# Mutating a minibinder against a bacterial nuclear transport factor 2 family protein

Target sequence: MPDTTNTKSDLEILTQLNADFLASVQNGDVRRFEQILAEDFMASLPDFLLRDKKQFLDMMAAPRPFGELKADDVRIRLLGDFAIIHAHMTFRTADGVRRQGRYTDDWQRRDGKWLCVAANTFWEP

Starting binder sequence: MTDRERARAFVALVERSRSPAEIQRRGARFLRRELGFPEAEARYFILMAPMPDILEYLREGPGSSPEKRERLIERLARLFAEARRAQ

In silico complex, binder last:
Amino acid sequence: MPDTTNTKSDLEILTQLNADFLASVQNGDVRRFEQILAEDFMASLPDFLLRDKKQFLDMMAAPRPFGELKADDVRIRLLGDFAIIHAHMTFRTADGVRRQGRYTDDWQRRDGKWLCVAANTFWEP
Amino acid sequence: MTDRERARAFVALVERSRSPAEIQRRGARFLRRELGFPEAEARYFILMAPMPDILEYLREGPGSSPEKRERLIERLARLFAEARRAQ
Repeated sequence: MPDTTNTKSDLEILTQLNADFLASVQNGDVRRFEQILAEDFMASLPDFLLRDKKQFLDMMAAPRPFGELKADDVRIRLLGDFAIIHAHMTFRTADGVRRQGRYTDDWQRRDGKWLCVAANTFWEP
Repeated sequence: MTDRERARAFVALVERSRSPAEIQRRGARFLRRELGFPEAEARYFILMAPMPDILEYLREGPGSSPEKRERLIERLARLFAEARRAQ
């Protein structure tokens, strides 16, 4: 039986999961991704290729060709057992050029646990 | 090969490619050969570093502006130089 006085709200949980996702991208934290990505996770990435969980984790295992990854303008929409996280992001490539883009990540509560089921990322000029 | 020569060759393979999948396949093979990148590292590099510039270049049609082509070559040469220095 969960302790209702110490139970985090879905919003608090998803806020932390967004932070974990971002840190995991920046650090290539495959172990954390294995915990928070659903087995049927798919990512639509801005090279216009769709990647499944295994393909995504293979990329996360590689050295980072960027740094200073940050998110802002974060909005979490709770839709029952489903949630969408919208955000703006910035990072810097190794040659010093700052990039920006936006993402949406779809989360679903499965057996009492929030898992990321989809990510969609695109670059902005 | 110099980094500028590598960059020029990379732009040429981009121009011959018919899809993002082909850019990734050809580009990853190129980076494996020229920079020693494993496959996944090469693909992630292409996605995160030059891909925005590549897509912008292709949007207006390759060869429509020699100046844009040269700027892409210069950008890629810097990226390749930085990647080699990090090794």

All structures and outcomes described here are computed predictions, not laboratory measurements.

## Step 1: E41Q/L76F

The pair E41Q/L76F leaves the modelled interface about as good as before. In the binder's helix 3, Gln41 lies against the target's Ala62 and Pro63 just as Glu41 does, and neither of those loop residues offers a charged partner. Binder position 76, in helix 4, has no lasting target contact as Leu or Phe. The starting sequence remains the working design.

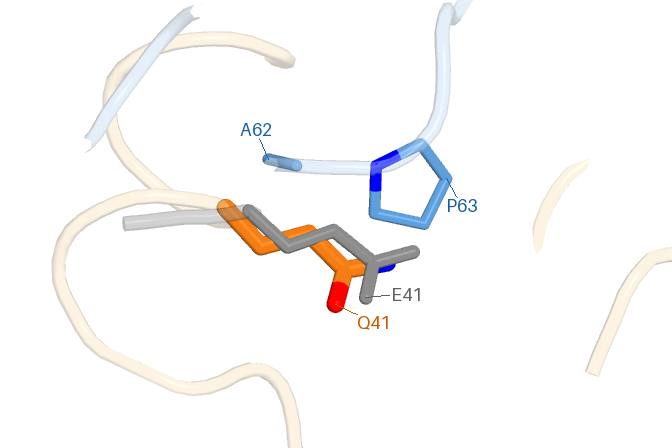
E41Q beside the target's Ala62 and Pro63, with the old side chain in gray, the new one in orange and target residues in blue. The close-ups each come from a single predicted structure, whose polar contacts are dashed; only those that persist from model to model count as bonds in the text.

## Step 2: Q24S/E41Q/P62A

With Q24S/E41Q/P62A, the modelled interface improves. In binder helix 2, Ser24 retains the hydrogen bond that Gln24 makes to the target's Asp47, and rests against that residue instead of Leu49. Binder Ala21 gains a backbone-to-backbone hydrogen bond with Asp47, perhaps because the shorter serine lets the helix settle closer. Gln41 keeps the old contacts, and binder loop position 62 makes no steady ones. No single mutation can take the credit, and all three enter the working design.

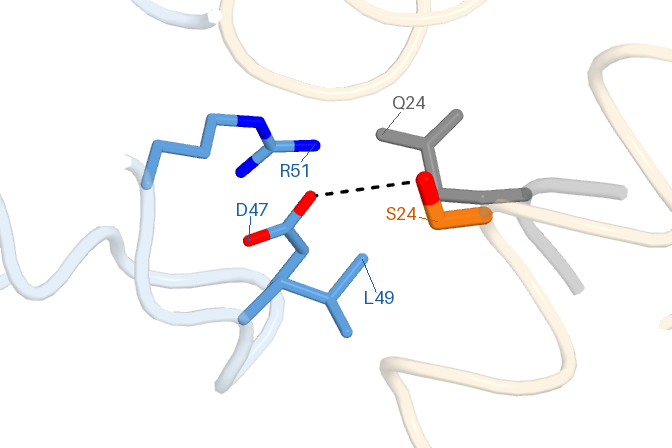
Q24S with the target's Asp47, Leu49 and Arg51.

## Step 3: A49Y

A49Y brings a large predicted loss and is dropped. Ala49, in binder helix 3, only grazes the target's Thr93. Tyrosine reaches Pro65, Thr93 and Ala94 and hydrogen-bonds to the backbone of Pro65 and Phe66. However, binder Met48 loses target Pro65, Met51 loses Trp123, and Glu82 loses Asp95. The bulky ring probably wedges the surfaces apart, costing more than its own contacts supply.

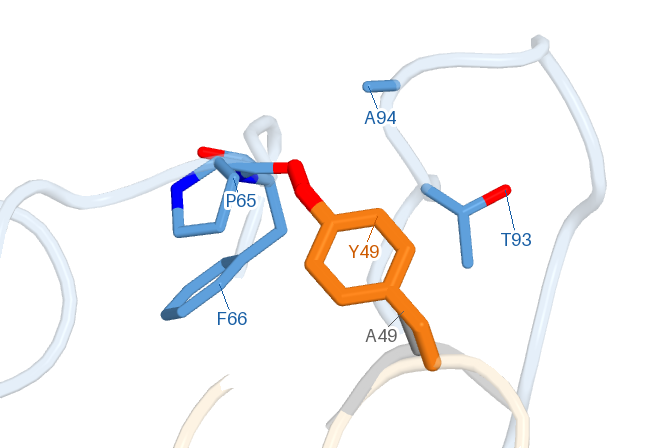
A49Y among the target's Pro65, Phe66, Thr93 and Ala94.

## Step 4: S24P

S24P is predicted to weaken binding. Proline still touches the target's Asp47 but, with neither a hydroxyl nor a backbone NH, cannot hydrogen-bond to it as serine does. Binder Ala21 loses its backbone bond to Asp47 and its contact with Leu49, and Pro20 also leaves Asp47. New contacts with the target's Phe48 and Trp123 apparently cannot replace this polar anchor, so Ser24 stays.

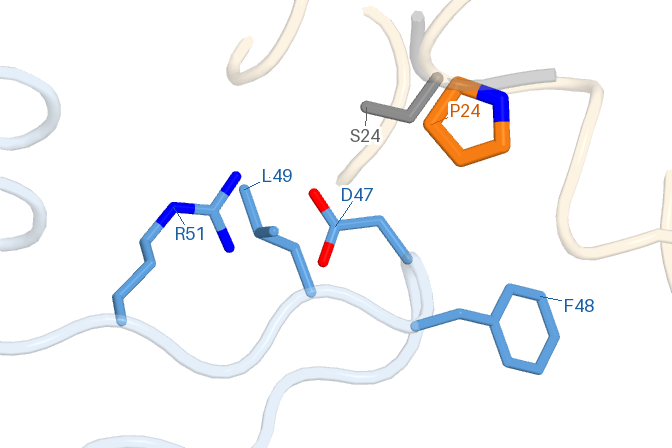
S24P with the target's Asp47, Phe48, Leu49 and Arg51.

## Step 5: P20L/A40R/A49L

Combining P20L/A40R/A49L is predicted to be very harmful. The variant has no reliable placement on the target, so its contacts cannot be read. In the working design, Pro20 meets the target's Asp47 and Phe48, Ala40 meets Asp58, and Ala49 lies near Thr93. All three replacements are larger, which suggests crowding and would fit the A49Y result, but none is isolated and none is kept.

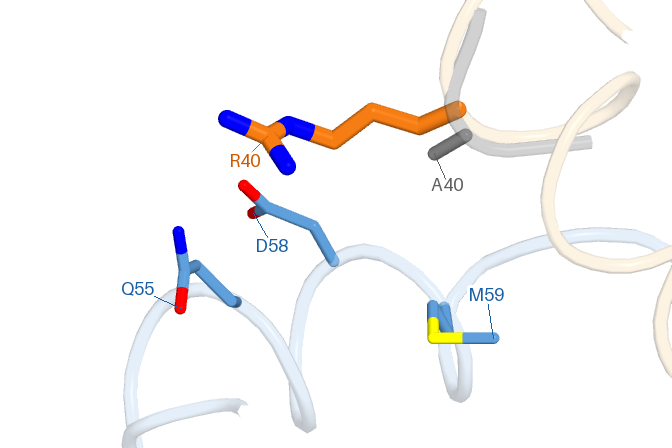
A40R near the target's Gln55, Asp58 and Met59, with the variant laid onto the earlier design's pose.

## Step 6: L47V/A83G

L47V/A83G yields a predicted gain, and both mutations join the working design. In binder helix 3, Val47 gives up leucine's contact with the target's Leu45 while keeping Pro46, Asp47 and the backbone hydrogen bond to Trp123. A shorter hydrophobic side chain may sit more easily here. Position 83, in binder helix 4, has no persistent target contact either way, and this step cannot separate the two effects.

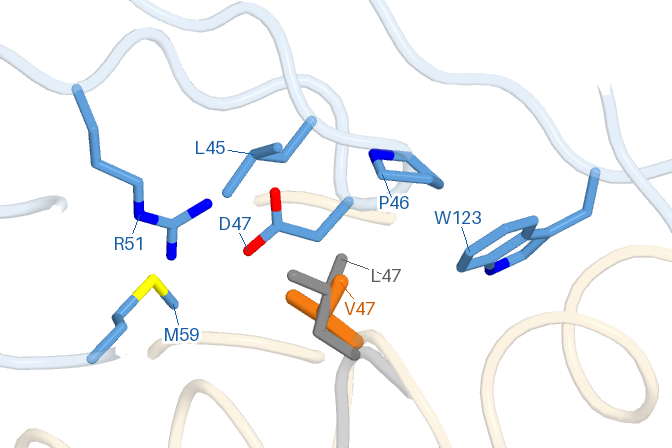
L47V amid the target's Leu45, Pro46, Asp47, Arg51, Met59 and Trp123.

## Step 7: R25V/L55F

The modelled interface deteriorates with R25V/L55F. Binder position 25 only brushes the target's Leu49 as either residue, while Phe55 makes fuller contact with Pro46 than Leu55 does. Binder Glu56 gains a salt bridge to the target's Arg99, and binder Arg78 loses one to Asp95. That exchange hints at a shifted fit but does not identify the cause. Both mutations are set aside.

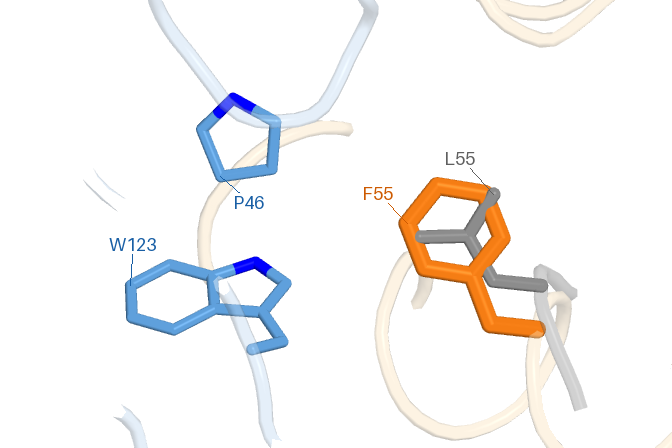
L55F beside the target's Pro46 and Trp123.

## Step 8: R8E/V47L

R8E/V47L produces a predicted loss and is not adopted. Binder Leu47 regains the target's Leu45 and retains the other contacts of valine. The charge reversal at position 8 falls in binder helix 1, with no steady target contact before or after. Position 47 is the more direct suspect, although an indirect effect of Glu8 is possible.

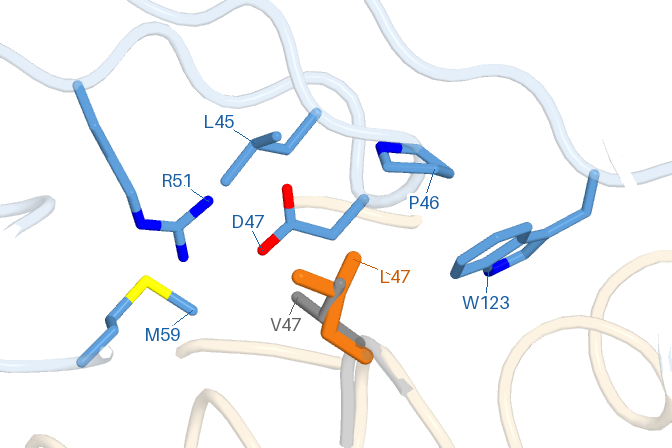
V47L with the target's Leu45, Pro46, Asp47, Arg51, Met59 and Trp123.

## Step 9: V47L

On its own, V47L is predicted to weaken binding. Leucine again adds the target's Leu45 to the contacts with Pro46, Asp47 and Trp123, so touching more of the target is no advantage here. This comparison isolates a preference for valine in the working design and suggests that L47V contributes to the gain in step 6. A snugger fit is plausible, though the contacts do not establish it. Val47 stays.

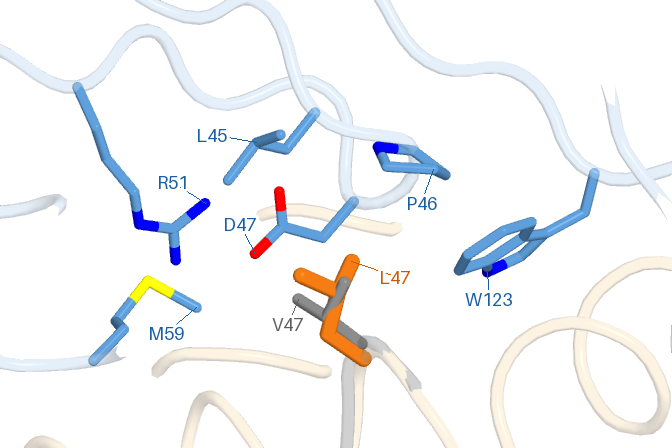
V47L surrounded by the target's Leu45, Pro46, Asp47, Arg51, Met59 and Trp123.

## Step 10: V47L/R59A

V47L/R59A makes no appreciable difference to predicted binding, and the working design stands. Leu47 has the same partners as in step 9. Alanine at binder position 59 removes arginine's glancing contact with the target's Pro125, and the salt bridge from binder Arg78 to target Asp95 disappears. Nothing in these contacts explains why leucine's penalty fades, but the preference for valine seems to depend on context.

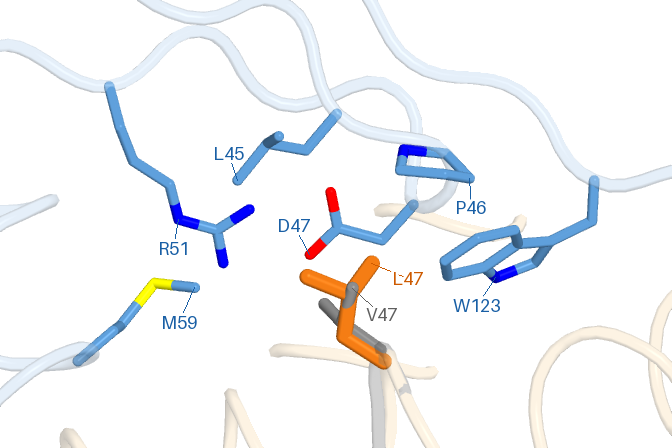
V47L near the target's Leu45, Pro46, Asp47, Arg51, Met59 and Trp123.

## Step 11: R43A/V47L/E70R

Together, R43A/V47L/E70R are predicted to be harmless, without earning a place in the working design. Arg43, in binder helix 3, sits close to the target's Arg51, and alanine removes that pairing of positive charges while leaving only a faint contact. Such relief might offset Leu47, which again reaches target Leu45. Binder position 70 stays clear of the target as Glu or Arg.

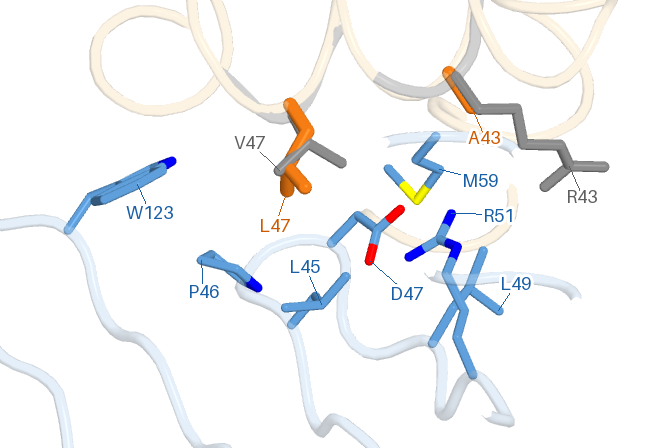
V47L and R43A with the target's Leu45, Pro46, Asp47, Leu49, Arg51, Met59 and Trp123.

## Step 12: E39P

The modelled interface is essentially unchanged by E39P. Neither residue at binder position 39 holds a target contact. The site is near the start of helix 3, where proline is generally easier to accommodate than in mid-helix, which may explain the tolerance. The working design keeps Glu39.

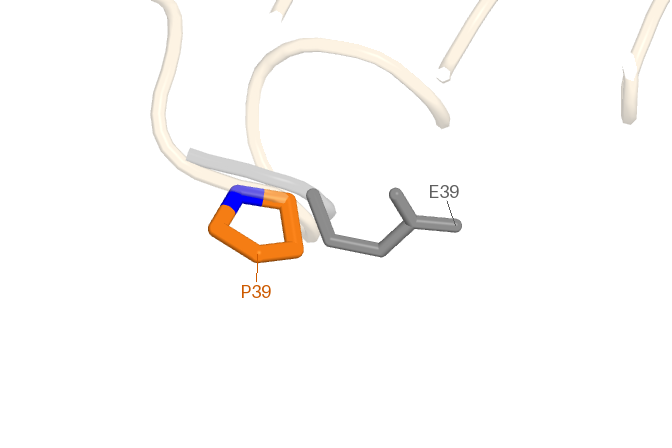
E39P, with no target residue close enough to be drawn.

## Step 13: R43A

R43A alone gives neither a predicted gain nor a loss. The binder's positive charge beside target Arg51 is gone, and Ala43 only skims Arg51 and Met59. The repulsion therefore seems to cost little, or its removal is balanced by losing the long side chain. This weakens charge relief as an explanation for step 11. Arg43 is retained.

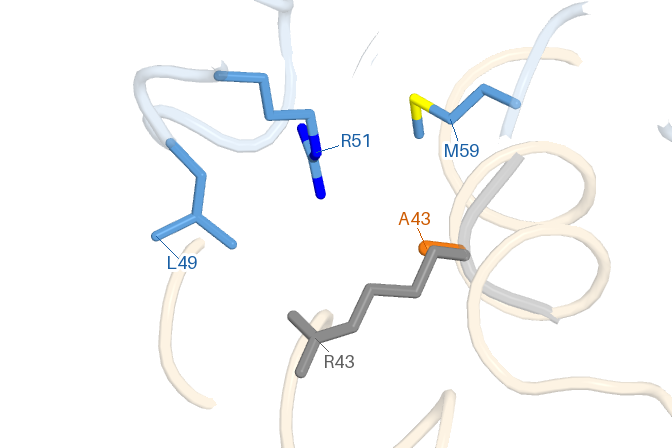
R43A near the target's Leu49, Arg51 and Met59.

## Step 14: A12D/R43A/V47L

With A12D/R43A/V47L, predicted binding holds level and nothing is carried forward. Asp12, like the alanine it replaces in binder helix 1, has no regular target partner. Ala43 and Leu47 repeat their contacts from step 11. Leucine is thus tolerated in both variants containing Ala43, one helical turn away, so the two positions may influence each other, though each variant has a further mutation.

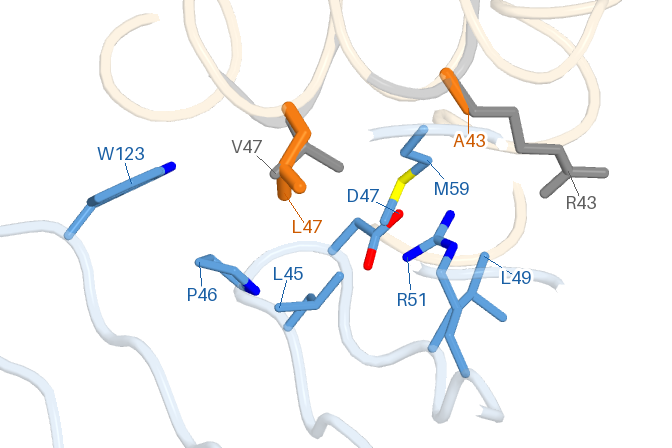
V47L and R43A beside the target's Leu45, Pro46, Asp47, Leu49, Arg51, Met59 and Trp123.

## Step 15: L76F

L76F is predicted to strengthen binding and enters the working design. Neither side chain makes a steady target contact, so the contacts offer no explanation. Phenylalanine may fill the binder's interior better and steady helix 4, whose Arg75 and Leu79 meet the target's Asp95. The same mutation brings no gain alongside E41Q in step 1, so any such benefit appears to depend on the surrounding sequence.

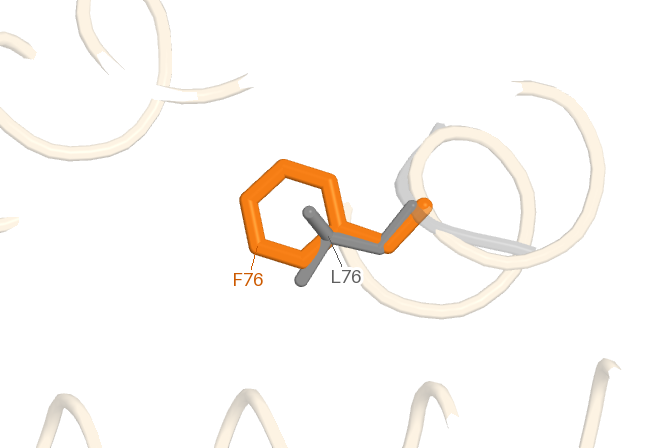
L76F, with no target residue near enough to be shown.

## Step 16: Y44M/E82D

Y44M/E82D is neutral for predicted binding and is not kept. Binder Tyr44 lies across the target's Met59, Met60, Arg64, Pro65 and Phe66 and hydrogen-bonds to Arg64. Methionine loses that bond and Phe66 but adds Ala62. Nearby, binder Ala40, Gln41 and Met48 shed contacts, while Val47 gains target Met59. Binder Asp82 keeps target Ala94 and hydrogen-bonds to the backbone of Asp95, at the price of bringing like charges close. These changes may roughly cancel.

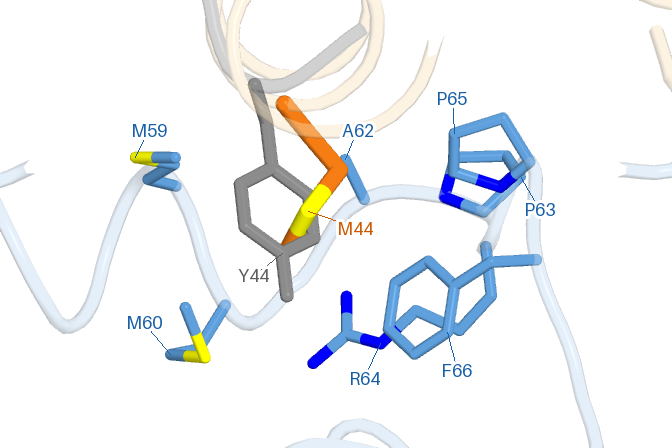
Y44M against the target's Met59, Met60 and loop residues Ala62 to Phe66.

## Step 17: A21V/E82V/A86G

The modelled interface deteriorates sharply with A21V/E82V/A86G, and all three are discarded. Binder Val21 touches the target's Phe48 and Leu49 but lacks alanine's backbone hydrogen bond to Asp47. Val82 keeps glutamate's contacts with target Ala94 and Asp95, and position 86 has no steady ones. The lost bond, also missing with S24P, is the likeliest cause, although valine and glycine could weaken helix 4 as well.

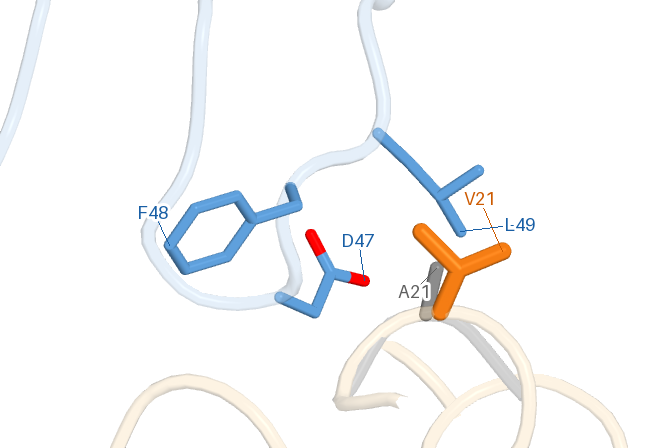
A21V with the target's Asp47, Phe48 and Leu49.

## Step 18: Y44L

Y44L leaves predicted binding much the same, so Tyr44 stays. Leucine covers the target's Met59, Ala62, Arg64 and Pro65, giving up Met60, Phe66 and the hydrogen bond to Arg64. Binder Gln41 also loses target Ala62, and Met48 loses Pro65. Read with Y44M, this suggests that hydrophobic cover matters more here than tyrosine's ring or hydroxyl.

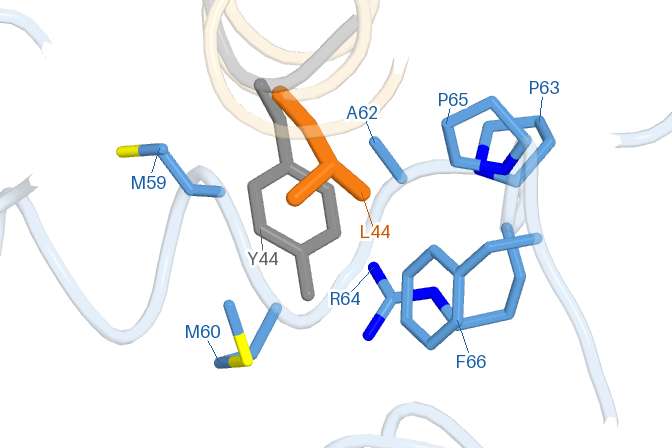
Y44L against the target's Met59, Met60 and loop residues Ala62 to Phe66.

## Step 19: S24Q/R78H/A86S

S24Q/R78H/A86S causes a large predicted loss and is rejected. No dependable binding pose emerges. In the working design, Ser24 hydrogen-bonds to the target's Asp47, Arg78 lightly touches Asp95, and Ala86 has no steady partner. Gln24 may undo the close approach seen in step 2, but the starting design docks with it, so glutamine alone is an incomplete explanation.

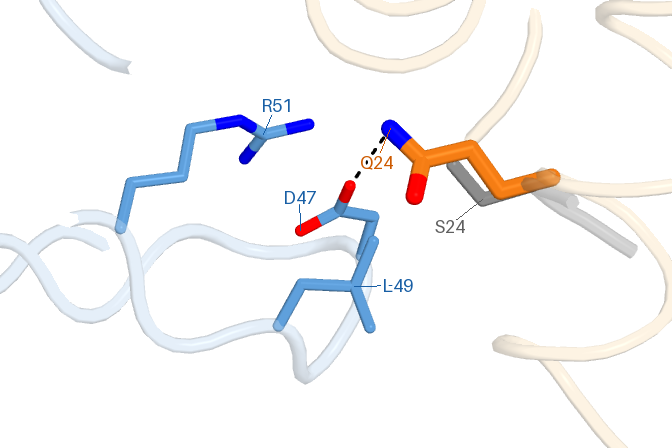
S24Q near the target's Asp47, Leu49 and Arg51.

## The final design and what the target favors

The best design is the working design from step 15, carrying Q24S/E41Q/L47V/P62A/L76F/A83G. Its modelled interface is confidently placed and much improved over the start.

Final binder sequence: MTDRERARAFVALVERSRSPAEISRRGARFLRRELGFPEAQARYFIVMAPMPDILEYLREGAGSSPEKRERLIERFARLFAEGRRAQ

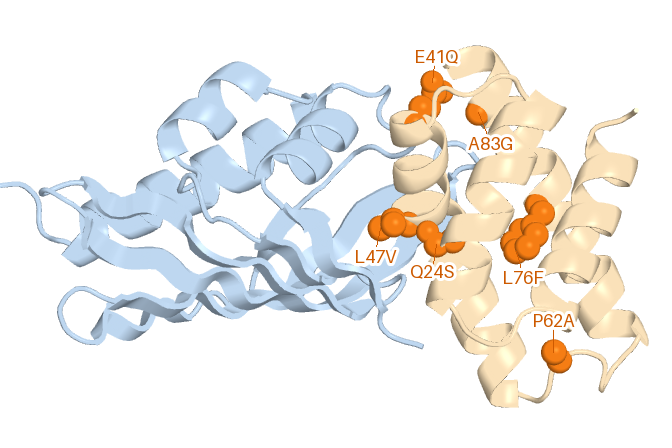
The final complex, with the target in pale blue, the binder in pale orange and side chains that differ from the start as orange spheres.

At the target's Asp47 loop, the predictions favor small residues that preserve hydrogen bonds: binder Ala21 for the backbone bond and Ser24 as a short polar partner, with Pro20 alongside. Variants with Val21 or Pro24 lose the backbone bond and fare worse.

Along binder helix 3, they favor hydrophobic side chains of fitting size. Position 44 covers the target's Met59 and Arg64–Pro65 and accepts Tyr, Leu or, in the one combination tried, Met. Position 47 prefers Val against target Pro46 and Asp47, although some backgrounds tolerate Leu. Position 49 is best left as Ala, since both variants enlarging it lose heavily.

Other contacts persist but are never mutated. Binder Met48 meets the target's Pro65, Phe66, Phe91 and Trp123, while Met51 and Pro52 also lie against Trp123. Binder Asp53 pairs with target Arg99, and binder Arg75 with target Asp95. Behind that last contact, Phe76 is predicted to be helpful in the final background without touching the target.

Overall, the predictions favor keeping the hydrogen bonds to Asp47 and the hydrophobic fit from Met59 to Trp123, and avoiding bulk that gains local contacts while displacing established ones.